An exposed tyrosine marks one end of the binding site on this archaeal MoaD/ThiS family protein, and a largely hydrophobic surface runs from there to a pair of arginines. A 73-residue helical minibinder was varied against this site, each mutant being made from and compared with the best design so far, called the baseline. All structures and binding effects described here were computed, and none was measured.

Target sequence: MLRVELLGPLRAVVGKRFIDIELKEPIKLREVFMMFDEEVRRMIMDEAGRPQPGLLILVNGVDVRYLTWLDTVVDEDDVVTLIPSIHGG

Starting binder sequence: SDDEERLLLRTLEKLLEILREYGVDLDGFRAKFREQLKQAKTPKARRQVYRFFIRQAIEPIDRAMEYAEEQNQ

A model of the two together, with the target as the first chain:
Amino acid sequence: MLRVELLGPLRAVVGKRFIDIELKEPIKLREVFMMFDEEVRRMIMDEAGRPQPGLLILVNGVDVRYLTWLDTVVDEDDVVTLIPSIHGG
Amino acid sequence: SDDEERLLLRTLEKLLEILREYGVDLDGFRAKFREQLKQAKTPKARRQVYRFFIRQAIEPIDRAMEYAEEQNQ
């Protein structure tokens, strides 16, 4: 199972810390995020499909900024961690 | 690889920056990290130390976000 870990406001909206997704083949992060309901997806991506400002996305502990962003490929046994920014701190 | 180790370190530094912005004292964390990294004699061992401390940083970030939400809602 691909595991998606949700922190802060994302965990609050989804009601879970982890979402487990069965993958039949490797897919892009963008495709993973398209599986979420629109409310959750809008917290992750803007209308142009770019990551929301300040959202930190990790794949197996590596910031996707240093990979290929939402074109980063994920597979079974990978862990994706989503850390949203808190505005107005 | 050496590239992966560098990316893991940069990621950890970003997570610690987030914790610092939430006001978390990082002196103890940094001391433990440096101590364990000194003992890691291979690239594989160093990557394991980085991943361990990345995971150790994620939990208090989640709690800091939860606390901040309660104060600002």

In the starting model, binder helix 1 lay against target Leu56, Leu58, Val62 and Tyr66. Helix 3 covered target Leu7 and presented acidic side chains to target Arg11 and Arg17.

## Mutant 1: D3I

D3I seemed not to matter for predicted binding and was not kept. Neither aspartate nor isoleucine at this position, near the start of helix 1, made lasting contact with the target.

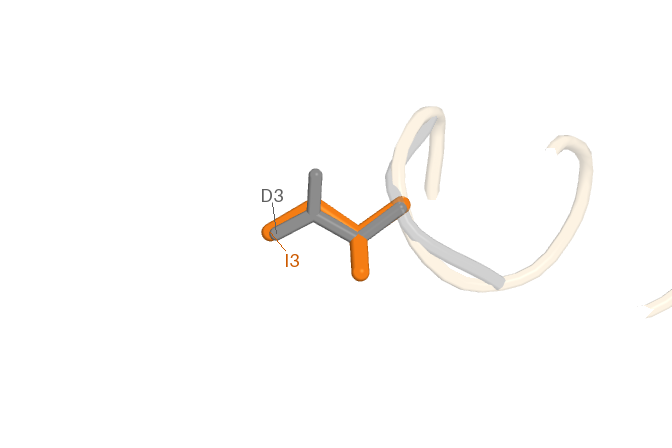
The D3I change, with the old side chain gray and the new one orange; target residues, blue in other close-ups, are too distant to appear. Dashes in these pictures mark polar contacts in a single prediction; a bond that most other predictions lack is treated as absent in the text.

## Mutant 2: I18A, Y22R, N72L

With I18A, Y22R and N72L, the binder was predicted to hold the target less firmly. In helix 1, Ala18 lost a marginal contact with target Leu56, and Arg22 only grazed target Ile86, against which the tyrosine had packed. Binder position 72 remained outside the interface. Reduced hydrophobic contact probably outweighed a new salt bridge between binder Lys14 and target Asp63.

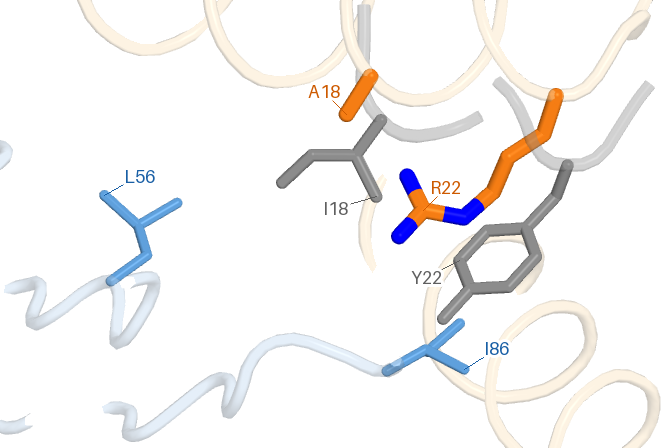
Y22R and I18A with target Leu56 and Ile86.

## Mutant 3: E66D

E66D neither raised nor lowered the computed affinity appreciably, and the baseline stood. The shorter acid in helix 3 still formed a salt bridge with target Arg11.

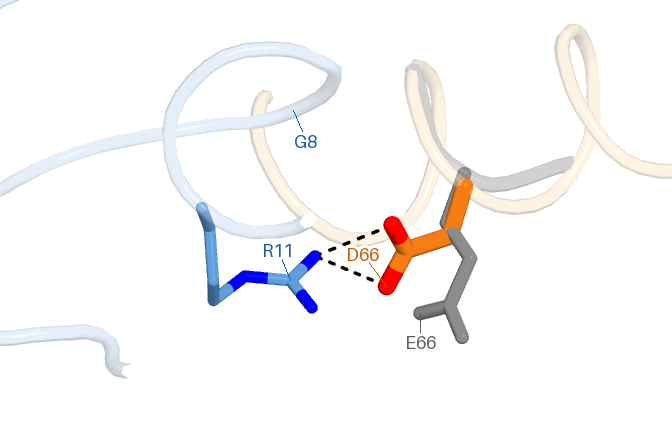
E66D beside target Gly8 and Arg11.

## Mutant 4: D62A

After D62A, the complex was expected to form less readily. Binder Asp62, in helix 3, had formed salt bridges with target Arg11 and Arg17 and a hydrogen bond to the backbone of target Gly8. Alanine preserved only the packing against target Leu7, suggesting that the carboxylate was useful in this baseline.

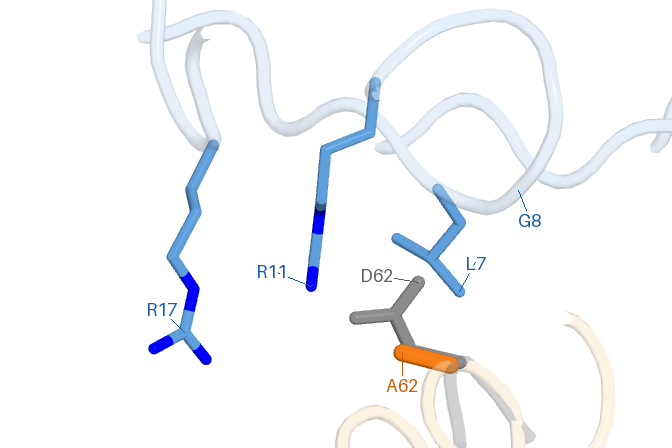
D62A with target Leu7, Gly8, Arg11 and Arg17.

## Mutant 5: I61W

I61W appeared to hurt predicted binding severely. Isoleucine in helix 3 had rested on target Leu7, whereas tryptophan lay against target Ile83 and Pro84. Binder Met65 also left target Leu7, and binder Asp62 lost its salt bridge to target Arg17. The bulky indole probably disturbed the seating of the helix.

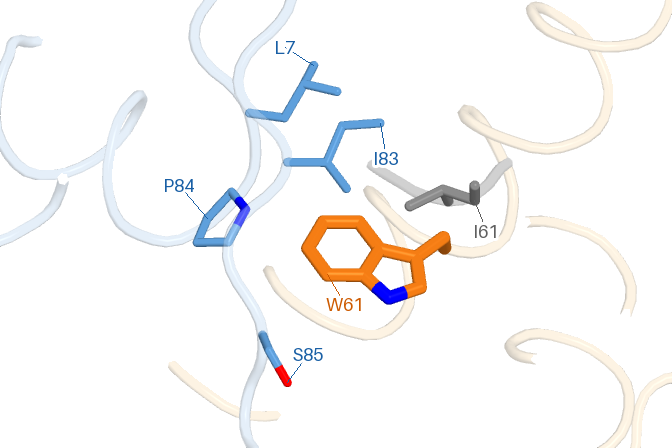
I61W among target Leu7, Ile83, Pro84 and Ser85.

## Mutant 6: E59D, I61T

Carrying E59D and I61T in helix 3, the modelled binder gripped the target less firmly. Binder Asp59 kept the salt bridge to target Arg17 but sat near the like charge of target Glu5. Binder Thr61 still met target Leu7, though with a smaller, more polar side chain. Either change could have been responsible.

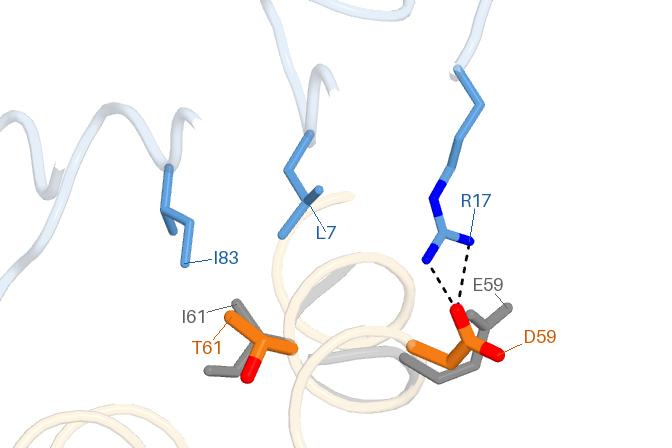
E59D and I61T with target Leu7, Arg17 and Ile83.

## Mutant 7: R10A, D62A

R10A together with D62A lowered the predicted affinity relative to the baseline. Ala10 in helix 1 still contacted target Tyr66, while binder Ala62 again gave up the polar contacts with target Gly8, Arg11 and Arg17. D62A alone had been unfavorable, so R10A need not have contributed.

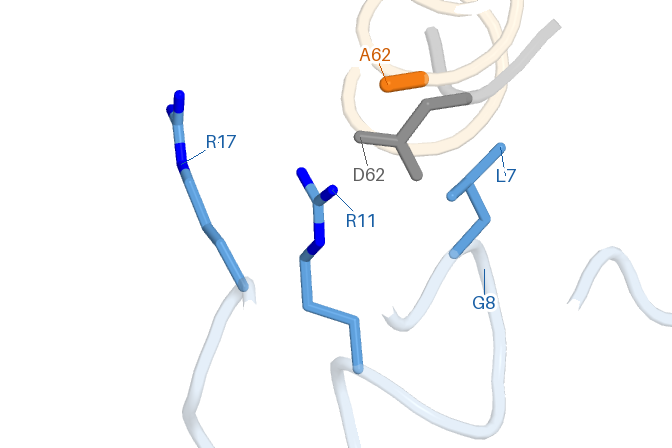
The D62A change of this pair, near target Leu7, Gly8, Arg11 and Arg17.

## Mutant 8: L7Q

Once the binder underwent L7Q, its complex was predicted to form more readily, and this mutant became the baseline. Glutamine in helix 1 retained the leucine's packing against target Val62 and Tyr66 and added a hydrogen bond to the Tyr66 backbone. The amide may have helped by supplying a polar contact without sacrificing packing.

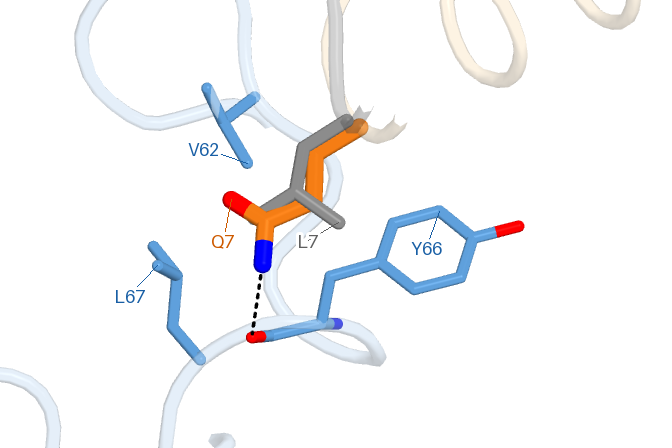
L7Q against target Val62, Tyr66 and Leu67.

## Mutant 9: R10Q, I61S, E66I

The combination of R10Q, I61S and E66I seemed to harm modelled binding greatly. Binder Gln10 gained a hydrogen bond to target Tyr66, but binder Ile66 could not pair with target Arg11, and binder Asp62 lost its bridge to target Arg17. Binder Ser61 offered little hydrophobic surface to target Leu7. The helix 3 losses probably dominated, although no change was isolated.

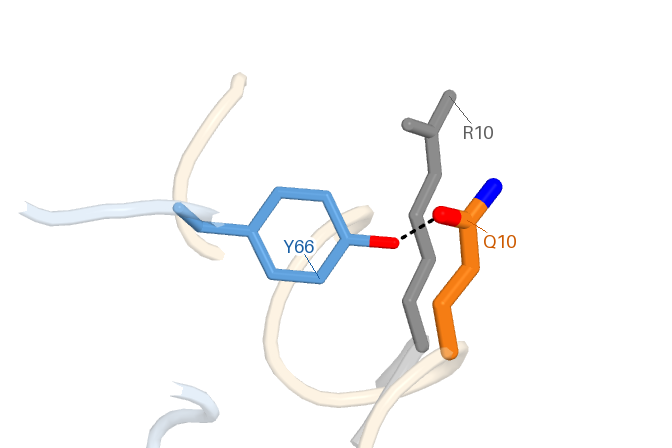
R10Q beside target Tyr66.

## Mutant 10: T11G

With T11G, the binder's computed hold on the target weakened. Thr11 in helix 1 had packed against target Leu58 and hydrogen-bonded to the backbone of target Asp63; glycine did neither and may also have loosened the helix. A hydrogen bond from binder Arg51 to the target Asn60 backbone disappeared too.

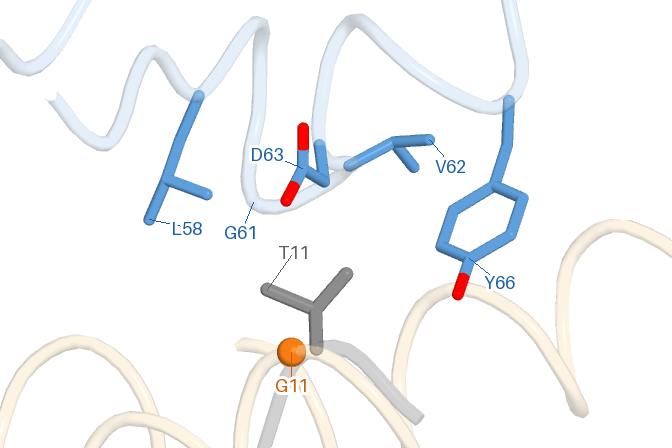
T11G with target Leu58, Gly61, Val62, Asp63 and Tyr66.

## Mutant 11: E4L, R10G

E4L and R10G, both in helix 1, raised the predicted affinity and were carried forward. Leucine brushed target Val62, where glutamate had made no stable contact. Glycine exchanged the arginine's packing against target Tyr66 for slight contact with target Arg65 and Tyr66. Binder Thr11 now packed against target Asp63, while binder Leu8 left target Gly61. The helix may have settled differently, but neither change could be credited separately.

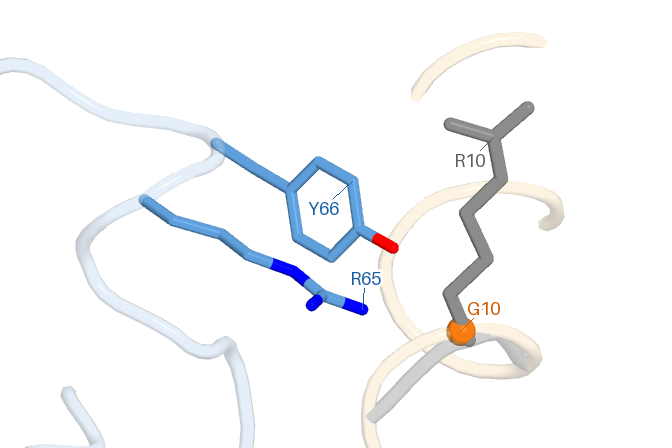
R10G near target Arg65 and Tyr66.

## Mutant 12: L9K, K32R, P60L

Following L9K, K32R and P60L, the complex was expected to form more readily, and all three entered the baseline. None of these positions, one in each helix, contacted the target before or after. Binder Ile58 gained packing against target Leu58 and Thr81, while binder Asp62 lost its hydrogen bond to target Gly8 and binder Met65 left target Ile83. Removing a proline from helix 3 might have helped indirectly, but the contacts did not establish a cause.

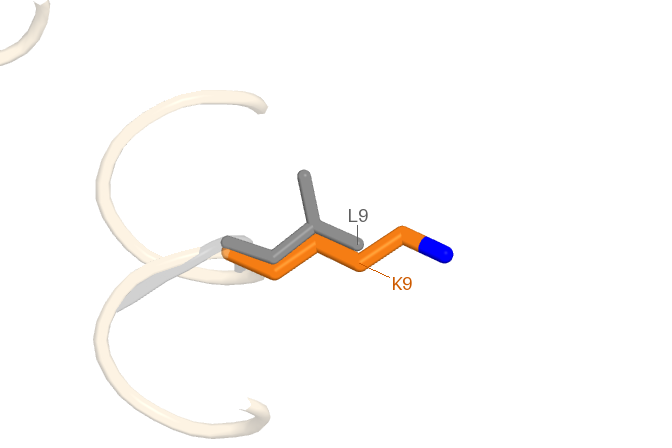
L9K, with no target residue near enough to be drawn.

## Mutant 13: I61F

I61F appeared to impair predicted binding. Like tryptophan, phenylalanine lay against target Ile83 instead of target Leu7, suggesting that aromatic rings fitted this position poorly. Elsewhere, binder Glu21 lost contact with target Ile86, and the backbone of binder Gly10 gained a hydrogen bond to target Arg65.

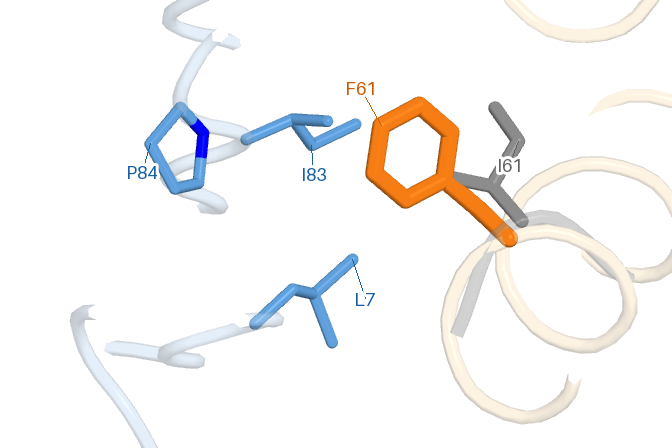
I61F among target Leu7, Ile83 and Pro84.

## Mutant 14: D62G

With D62G, the binder was predicted to hold the target about as firmly, and the baseline stood. Glycine lost the salt bridges to target Arg11 and Arg17 and scarcely reached target Leu7, so the contacts did not readily explain the tolerance. Possibly the aspartate mattered less once its hydrogen bond to target Gly8 had gone.

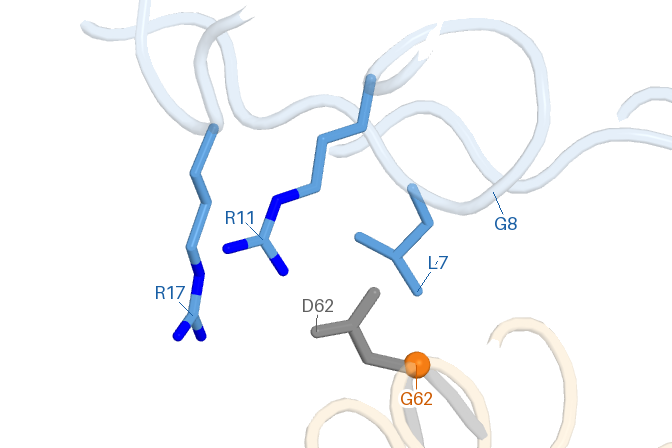
D62G with target Leu7, Gly8, Arg11 and Arg17.

## Mutant 15: L4H, L8Q, L15E

L4H, L8Q and L15E left the computed affinity roughly level and were not adopted. In helix 1, His4 remained marginal to target Val62, Gln8 drew back from the same residue, and Glu15 only skimmed target Leu56 and Leu58. New contacts may have compensated: binder Gln7 regained its hydrogen bond to the target Tyr66 backbone, and binder Ile54 met target Gly61.

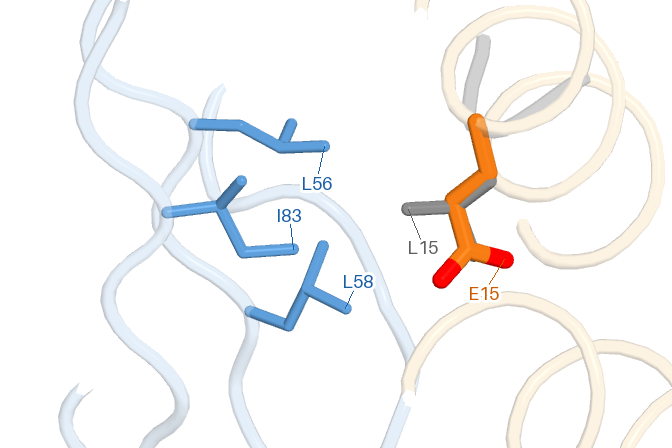
L15E near target Leu56, Leu58 and Ile83.

## Mutant 16: E21I, E59W

After E21I and E59W, the modelled complex formed about as readily, and neither change was kept. Binder Ile21 lay against target Ile86 as glutamate had. Binder Trp59 made no persistent contact, removing both an attraction to target Arg17 and a repulsion from target Glu5, effects that may have cancelled.

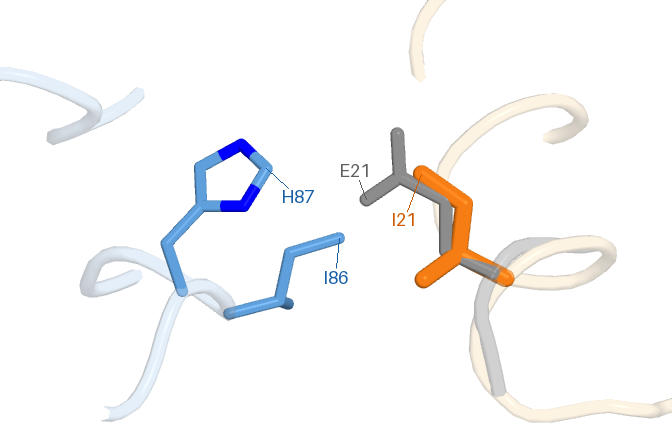
E21I beside target Ile86 and His87.

## Mutant 17: K14I, F52R, D62A

K14I, F52R and D62A together seemed to make little difference to predicted binding, leaving the baseline in place. Binder Ile14 kept contact with target Leu56 and added target Asp63, while binder position 52 stayed clear of the target. Binder Ala62 again lacked the arginine salt bridges. Compensation was possible, but D62G had already suggested that this baseline could spare them.

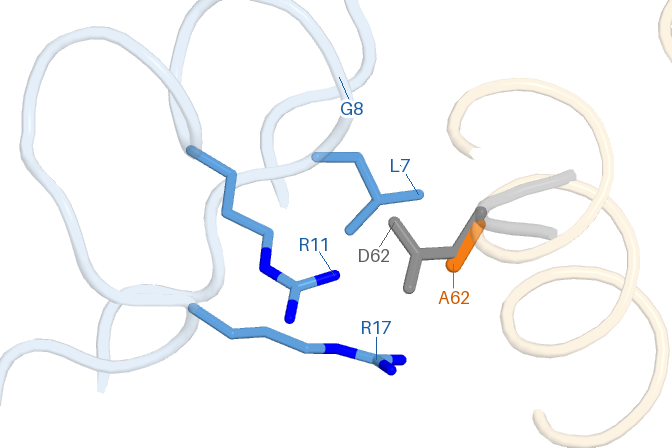
The D62A change of this set, with target Leu7, Gly8, Arg11 and Arg17.

## Mutant 18: Q7M

Bearing Q7M, the binder was expected to hold the target about as firmly, and glutamine was retained. Both side chains rested against target Val62 and Tyr66. In this baseline the glutamine showed no hydrogen bond to the target, so methionine presumably sacrificed little.

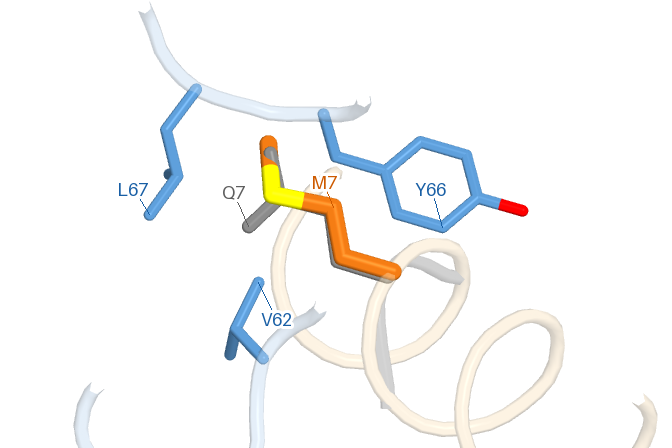
Q7M against target Val62, Tyr66 and Leu67.

## Mutant 19: Q7I

Q7I left the predicted affinity close to that of the baseline and was not adopted. The branched side chain also covered target Val62 and Tyr66, which apparently sufficed even though binder Leu8 lost its contact with target Val62.

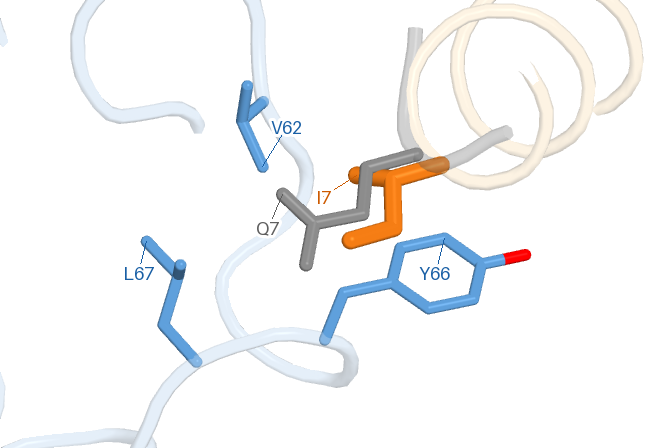
Q7I against target Val62, Tyr66 and Leu67.

## Final design and target preferences

The best design was mutant 12, which carried E4L, L7Q, L9K, R10G, K32R and P60L and was predicted to bind far better than the starting binder.

Final binder sequence: SDDLERQLKGTLEKLLEILREYGVDLDGFRARFREQLKQAKTPKARRQVYRFFIRQAIELIDRAMEYAEEQNQ

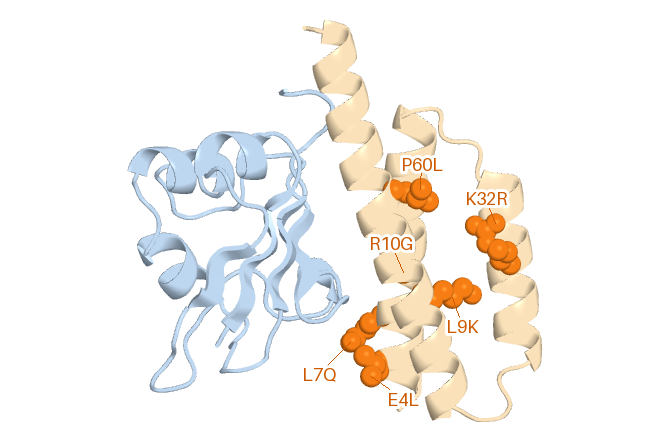
The final complex, with the target pale blue, the binder pale orange and side chains that differ from the start as orange spheres.

On binder helix 1, the predictions favored Thr11 over glycine, since threonine could both pack against target Leu58 and bond to the target Asp63 backbone. Binder position 7 suited a side chain covering target Val62 and Tyr66: glutamine improved on leucine, and methionine and isoleucine later matched it. Binder Lys14 and Leu15 covered target Leu56, and binder Tyr22 met target Ile86. Replacing binder Ile18 and Tyr22 with alanine and arginine was unfavorable in a combined mutant, whereas polar residues at binder positions 4, 8 and 15 were tolerated.

On helix 3, binder Ile58, Ile61 and Met65 formed the hydrophobic contact around target Leu7. The predictions favored a medium-sized aliphatic residue at binder position 61, where aromatic rings fared worse and small polar residues appeared only in unfavorable combinations. Acids at binder positions 59, 62 and 66 complemented target Arg11 and Arg17, although those at 59 and 62 could each be spared in the final background. Positions away from the interface also mattered, possibly through helix shape. Overall, the predictions favored keeping some negative charge opposite the target arginines and avoiding both glycine at binder position 11 and aromatic bulk at binder position 61.